# Substitutions in a minibinder against integration host factor subunit beta

## The starting interface

The starting design is a 90-residue minibinder that lays its first helix across a hydrophobic face of integration host factor subunit beta, from a Hydrogenedentes bacterium, and pairs its first strand with a target strand. All structures and binding effects described here are computed, not measured.

Target sequence: MTMTKRELVIKVANRLGMTQNDVARIIEGAFETIAESLAEGHRWELRDFGVFEVKTRASRIGRNPRTGDQVPVPRRRVVTFRPGKKMKEEVGKGKPLESADTEPSATMAPESSKPTASLQEG

Starting design: SLYDDLQDEWVQALMIMLATIAMLLAKQLGDDAEVEFIVTLPNLEGDGEIEATFIIPVKEIRRAKRKGEDDVLELVRSSFLNASVKHLNQ

The predicted pose of the binder on its target:
Amino acid sequence: MTMTKRELVIKVANRLGMTQNDVARIIEGAFETIAESLAEGHRWELRDFGVFEVKTRASRIGRNPRTGDQVPVPRRRVVTFRPGKKMKEEVGKGKPLESADTEPSATMAPESSKPTASLQEG
Amino acid sequence: SLYDDLQDEWVQALMIMLATIAMLLAKQLGDDAEVEFIVTLPNLEGDGEIEATFIIPVKEIRRAKRKGEDDVLELVRSSFLNASVKHLNQ
Repeated sequence: MTMTKRELVIKVANRLGMTQNDVARIIEGAFETIAESLAEGHRWELRDFGVFEVKTRASRIGRNPRTGDQVPVPRRRVVTFRPGKKMKEEVGKGKPLESADTEPSATMAPESSKPTASLQEG
Repeated sequence: SLYDDLQDEWVQALMIMLATIAMLLAKQLGDDAEVEFIVTLPNLEGDGEIEATFIIPVKEIRRAKRKGEDDVLELVRSSFLNASVKHLNQ
């Protein structure tokens, strides 16, 4: 199942106690503003989420090395994304460590300090 | 594995944003142009990060959009799942 923009609106509205219509206008406006700015070549840093950047690789004329004929290479817009610190922490923490057989019952247990689970603690 | 990340709330939000960017860039480009995505995410099965690269022709983005914005999102998600993946050691 794919989470759509509509489902994101519903989740945010429920979380914030706002109407879906108000949240939709805000989310759609923000996404359109960011995307238009990126299309104009601006870099956007969304703290905690990540950094978006759009670059243009211009069309150019290449050559077929076998025939020598000129071959157009199309214009390409390149969208890059790099995750922010919190996104890296949340996505990476959703998976167990590499070895499933390495289960520390040791040391760690301090539920008291609570972890939470997991961890170094337990 | 890598595909488990598409259930993650952060990755799903990222796909929605990439689809929005794709639609807006496609409005500004000719049918012969392409949109390339280079997405860096943590490597969930090891150390470091992965870099997923996929290219979607503007013509395909427009075709999907005629069916609806959800079809563009699915195009982006499926392209991401089939992306060329490079592991970035740190």

Binder L14, M17 and I21 meet a patch that includes target F31, F49 and F52, while binder E34, E36, I38 and T40 make backbone hydrogen bonds along target R75 to F81. Each step modifies the template, the best design so far, and substitutions carry forward only when they improve on it.

## The first helix and its flanks

Step 1 is D8→N + L29→E, in the loops flanking the helix. Binder D8 touches target V91, and L29 lies against target R75 and R77. The pair is predicted to boost binding and becomes the template. N8 hydrogen-bonds to the backbone of target E90, and E29 forms salt bridges with both arginines. Either polar addition could contribute.

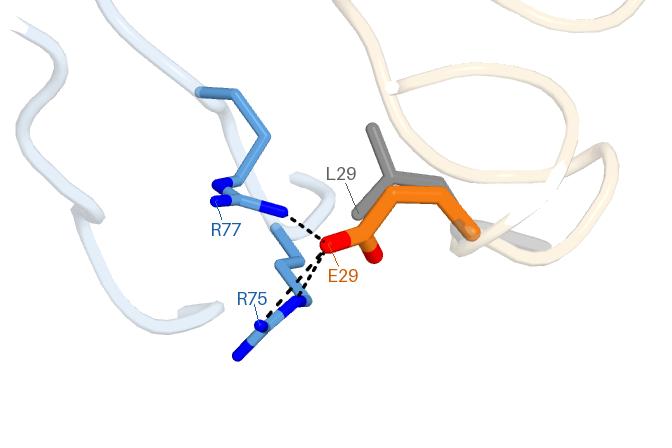
L29→E beside target R75 and R77, with the old side chain gray, the new one orange and target residues blue. Throughout, dashed lines are the polar contacts of just the one model drawn; some don't hold up in repeat predictions, and the text doesn't count them.

Step 2, W10→Y + A13→I, alters two neighbours of target F49, with W10 also reaching target K86, M87 and E90. The variant is superior by the score and is carried forward. Y10 gives up K86, while I13 extends to target L8. Fuller hydrophobic packing at position 13 is a plausible cause, though neither substitution is tested alone.

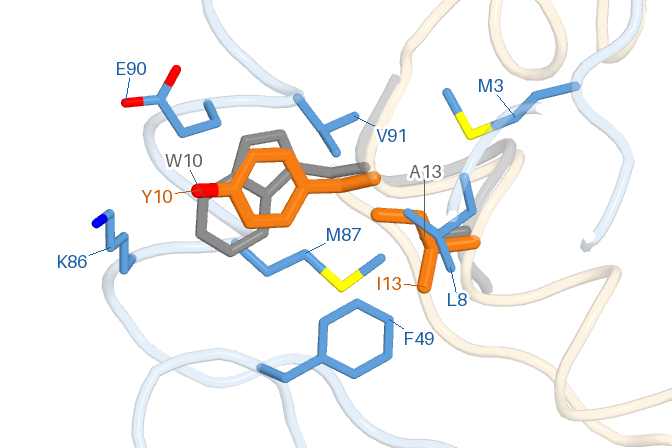
W10→Y + A13→I with target L8, F49, K86, M87 and E90.

## The hydrophobic patch and the paired strand

In step 3, M17→L + I38→W, the methionine contacts target F31, I34, A35 and F52, and the isoleucine target V78 and T80. Predicted binding is about the same, so the template stands. L17 keeps only F31 and F52, and W38 loses V78. The strand's backbone hydrogen bonds persist, which may explain the tolerance at position 38.

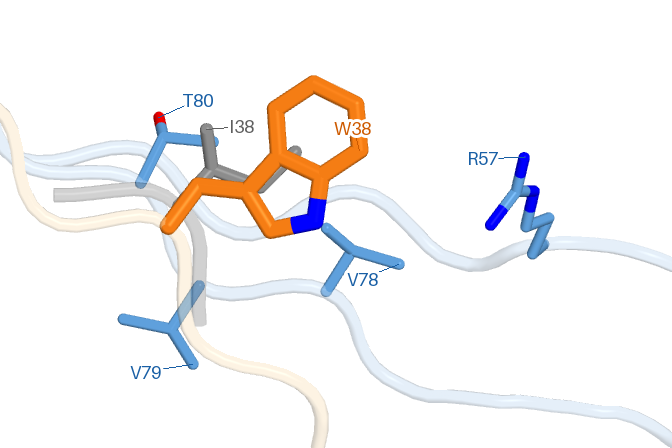
I38→W with target R57, V78, V79 and T80.

Step 4 makes I21→V + R77→K. Binder I21 sits among target A35, L38, F52 and V79, and binder R77 touches target T2. Expected affinity hardly moves. The shorter valine loses L38 and F52, while the lysine hydrogen-bonds to the backbone of target M3. The changes may offset each other, or both may be minor.

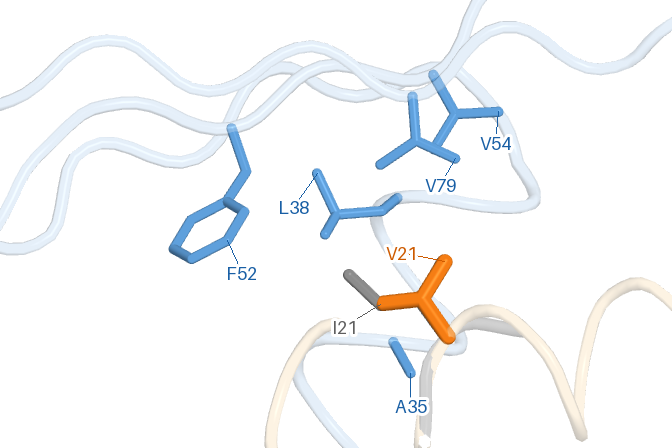
I21→V among target A35, L38, F52 and V79.

Step 5, L25→E + I38→L, replaces a leucine resting against target A39, V54 and R77 and the isoleucine over target V78 and T80. The variant is level with the template by the score. L38 loses V78, and E25 trades A39 and V54 for a salt bridge to target R77, which perhaps repays the lost packing.

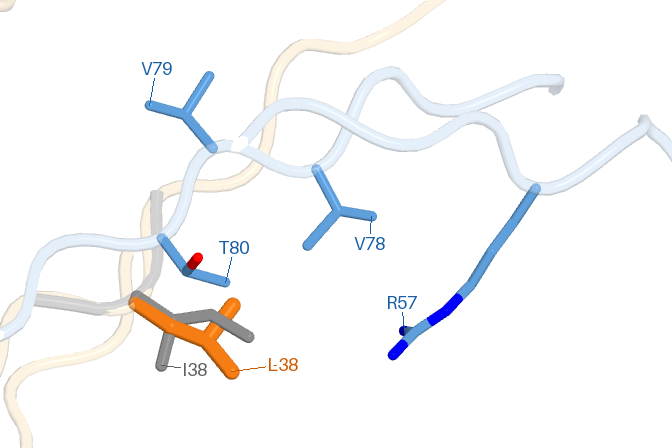
I38→L beside target V78, V79 and T80.

Step 6 introduces M17→F + E34→M. Binder M17 occupies the patch around target F31, and E34 forms a salt bridge with target R76. The complex is predicted to be about as stable as before. F17 gains target L46 and loses A35, while M34 lies along R76 with its backbone pairing intact, suggesting that this salt bridge is replaceable.

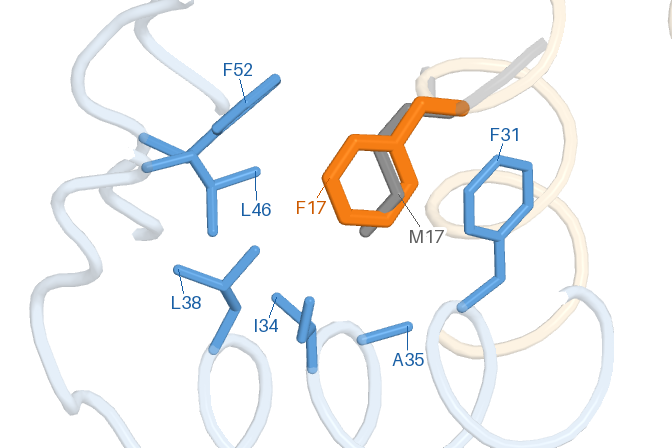
M17→F among target F31, I34, L46 and F52.

## The loops and the rim

In step 7, Y10→E + E29→A, the tyrosine contacts target F49, M87 and E90, and the glutamate bridges target R75 and R77. Predicted binding is essentially unchanged. Yet E10 leaves F49 and sits near the like charge of E90, and A29 only grazes R75. The contacts do not explain this tolerance, which casts doubt on the importance of E29's salt bridges.

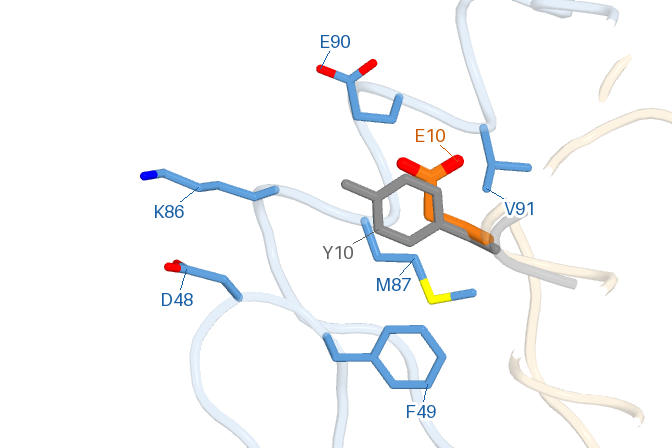
Y10→E near target F49, M87 and E90.

Step 8, I38→T + L44→E, puts polar residues where the binder touches target V78 and T80 from the strand, and target V91 and K95 from a loop. The score does not separate it from the template. T38 retains only backbone hydrogen bonds and E44 has no lasting contact, so both original side chains appear dispensable.

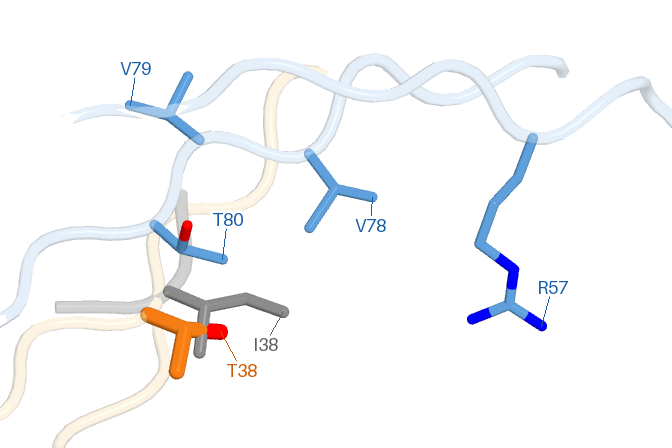
I38→T alongside target V78, V79 and T80.

Step 9 is A33→W + V39→W. Binder A33 contacts target R75, and V39 just brushes target F81. The pair is predicted to destabilize the complex and is dropped. W33 spreads over target T56 and R75 to R77, W39 meets F81, and binder E29 parts from R75. The bulky rings may disturb the fit around the strand despite the added contact.

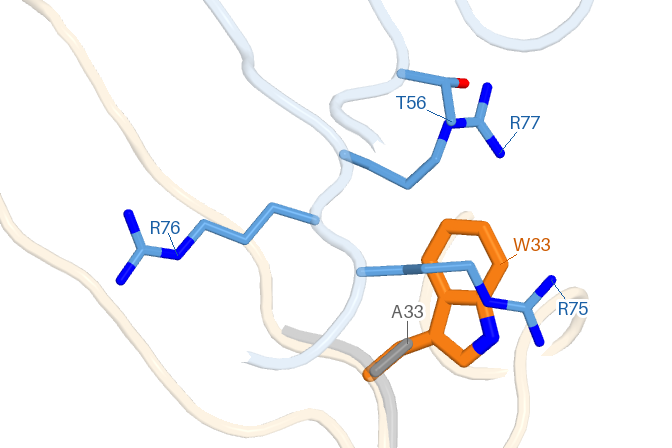
A33→W with target T56, R75, R76 and R77.

In step 10, N8→V + D32→Y, the asparagine bonds to the backbone of target E90 and touches V91, while the aspartate scarcely reaches target P74. The substitutions are expected to reduce affinity. V8 has no steady partner. Y32 covers target T56 and R75 to R77 and hydrogen-bonds to R75, which again separates from binder E29. The lost amide, the added bulk or both could be responsible.

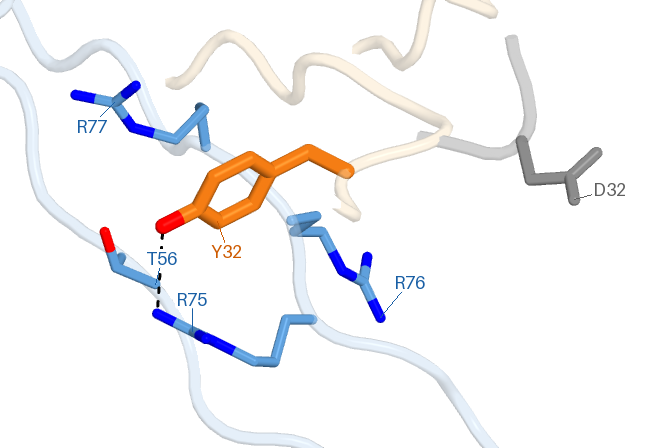
D32→Y near target T56, R75, R76 and R77, with the old binder laid onto the new pose.

## Side chains along the helix and strand

Step 11, I21→F + L25→F, enlarges residues facing target A35, L38, F52 and V79, and target A39, V54 and R77, respectively. Predicted stability stays about the same. F21 gains target I34 and cedes V79 to F25, which also reaches L38. This surface seems to accommodate aromatic rings without rewarding them.

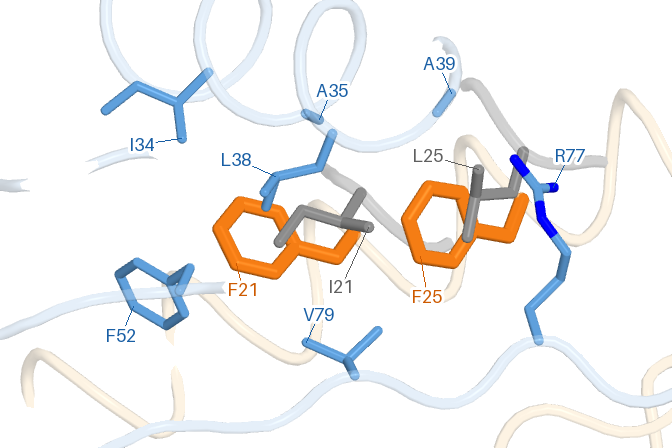
I21→F + L25→F with target I34, L38, F52, R77 and V79.

Step 12 combines N8→E + I38→V, replacing the binder's partners for target E90 and V91 and for target V78 and T80. The variant is inferior by the score. E8 loses the hydrogen bond and only skims V91, while V38 keeps just its backbone pairing. Since position 38 tolerates varied replacements, the likelier cause is E8, whose carboxylate cannot donate a hydrogen bond as the amide can.

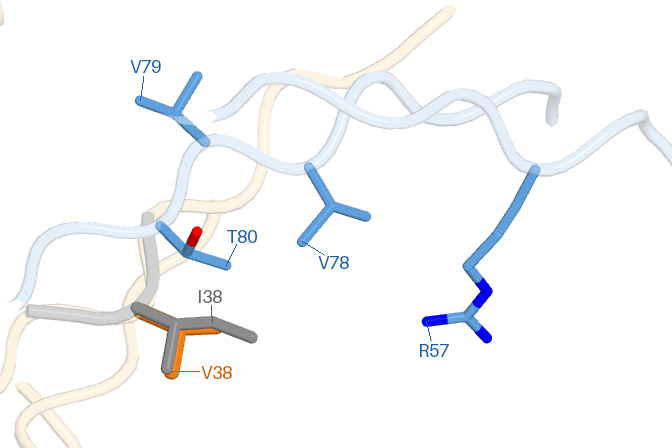
I38→V next to target V78, V79 and T80.

Step 13 makes L24→V + N43→D. Binder L24 rests on target A35 and E36, and N43 lightly touches target K95. The pair is predicted to stabilize the complex and becomes the template. Both positions keep the same partners, while binder Y3 gains target V91 and binder I16 loses target L8. These contacts offer no clear explanation, although D43 might attract K95 at a distance.

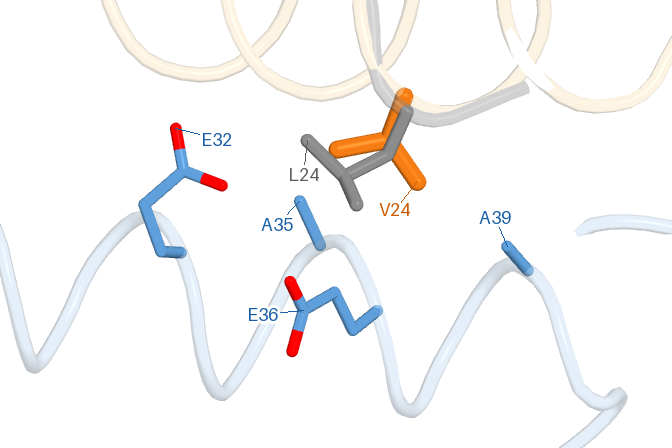
L24→V with target E32, A35, E36 and A39.

In step 14, T40→I + I55→V, the threonine pairs with target F81 and contacts R82 and P83, while the isoleucine meets target R76. No appreciable change in affinity is expected. All these contacts survive, suggesting that the threonine hydroxyl matters little.

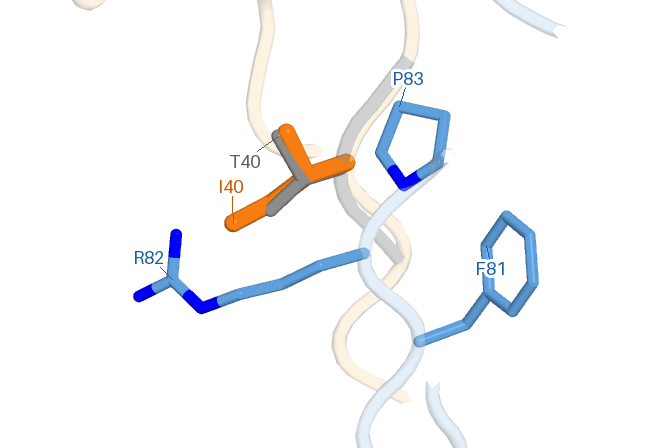
T40→I beside target F81, R82 and P83, with the old binder laid onto the new pose.

Step 15, I21→V + F37→H, alters two neighbours of target V79, with I21 also touching target A35, L38 and F52. The result is comparable to the template by the score. H37 keeps V79, and V21 again sheds L38 and F52, which suggests that position 21 need not reach them.

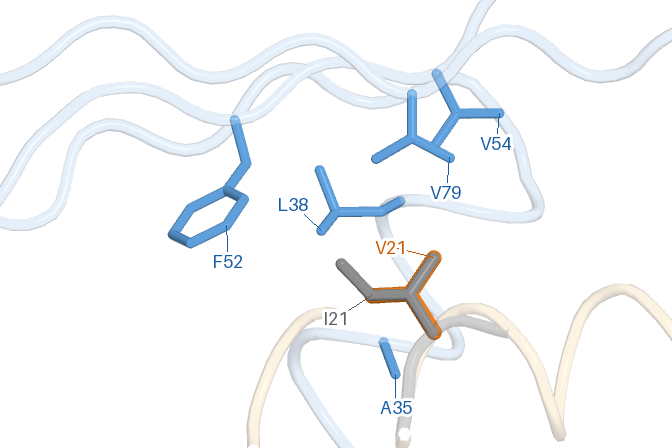
I21→V facing target A35, L38, F52 and V79.

Step 16 is I16→E + M17→L. Binder I16 lies against target M3, T4, K5 and F31, and M17 against target F31, I34 and F52. The pair is predicted to diminish binding. E16 hydrogen-bonds to the backbone of K5 but loses M3, L17 loses I34, and binder Q12 loses its hydrogen bond to M3. Because M17→L is tolerated in step 3, a charge beside hydrophobic F31 is the more probable cause, though it is not isolated.

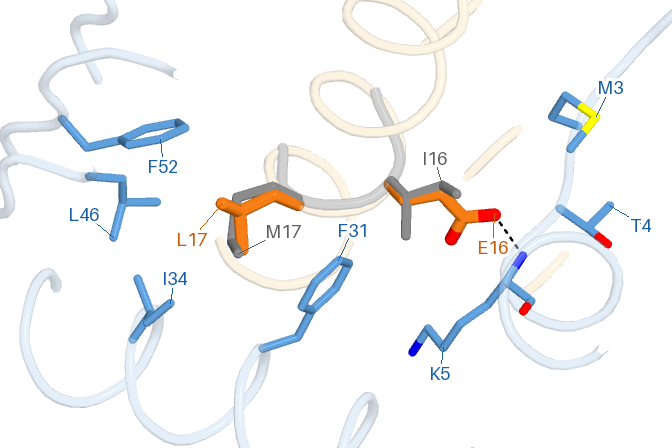
I16→E + M17→L with target M3, K5, F31, I34 and F52.

## The interface as a whole

The best design is the template from step 13, carrying D8→N + W10→Y + A13→I + L24→V + L29→E + N43→D. It is far superior to the start by the score.

Final design: SLYDDLQNEYVQILMIMLATIAMVLAKQEGDDAEVEFIVTLPDLEGDGEIEATFIIPVKEIRRAKRKGEDDVLELVRSSFLNASVKHLNQ

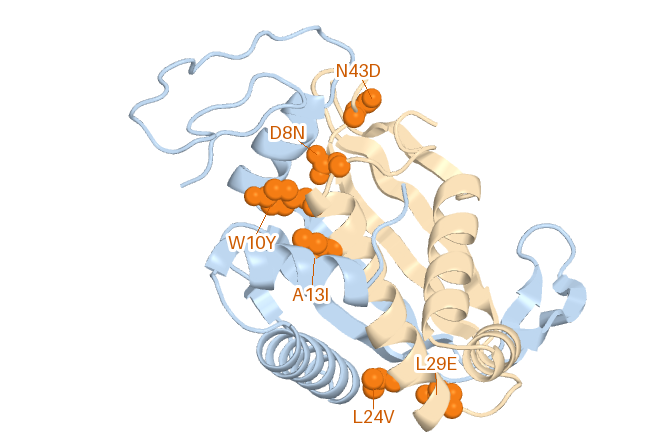
The final complex, with the target pale blue, the binder pale orange and side chains that differ from the start as orange spheres.

The predictions favor a binder with a hydrophobic helix face, here I13, L14, I16, M17 and I21, over target L8, F31, F49 and F52. Size appears flexible at binder positions 17 and 21, and the improved variants carry isoleucine at 13 and valine at 24. Alongside, binder positions 34, 36, 38 and 40 pair with target R75 to F81 through the backbone, with considerable side-chain freedom at 38.

At the rim, the predictions favor asparagine at binder position 8, although its hydrogen bond to target E90 is absent from the final model. Acidic residues complement the target's arginines, but the salt bridges from binder positions 29 and 34 appear optional. With the caution that every substitution is tested in a pair, the features to avoid are bulky aromatics at binder positions 32, 33 and 39, valine or glutamate at 8, and a negative charge at 16.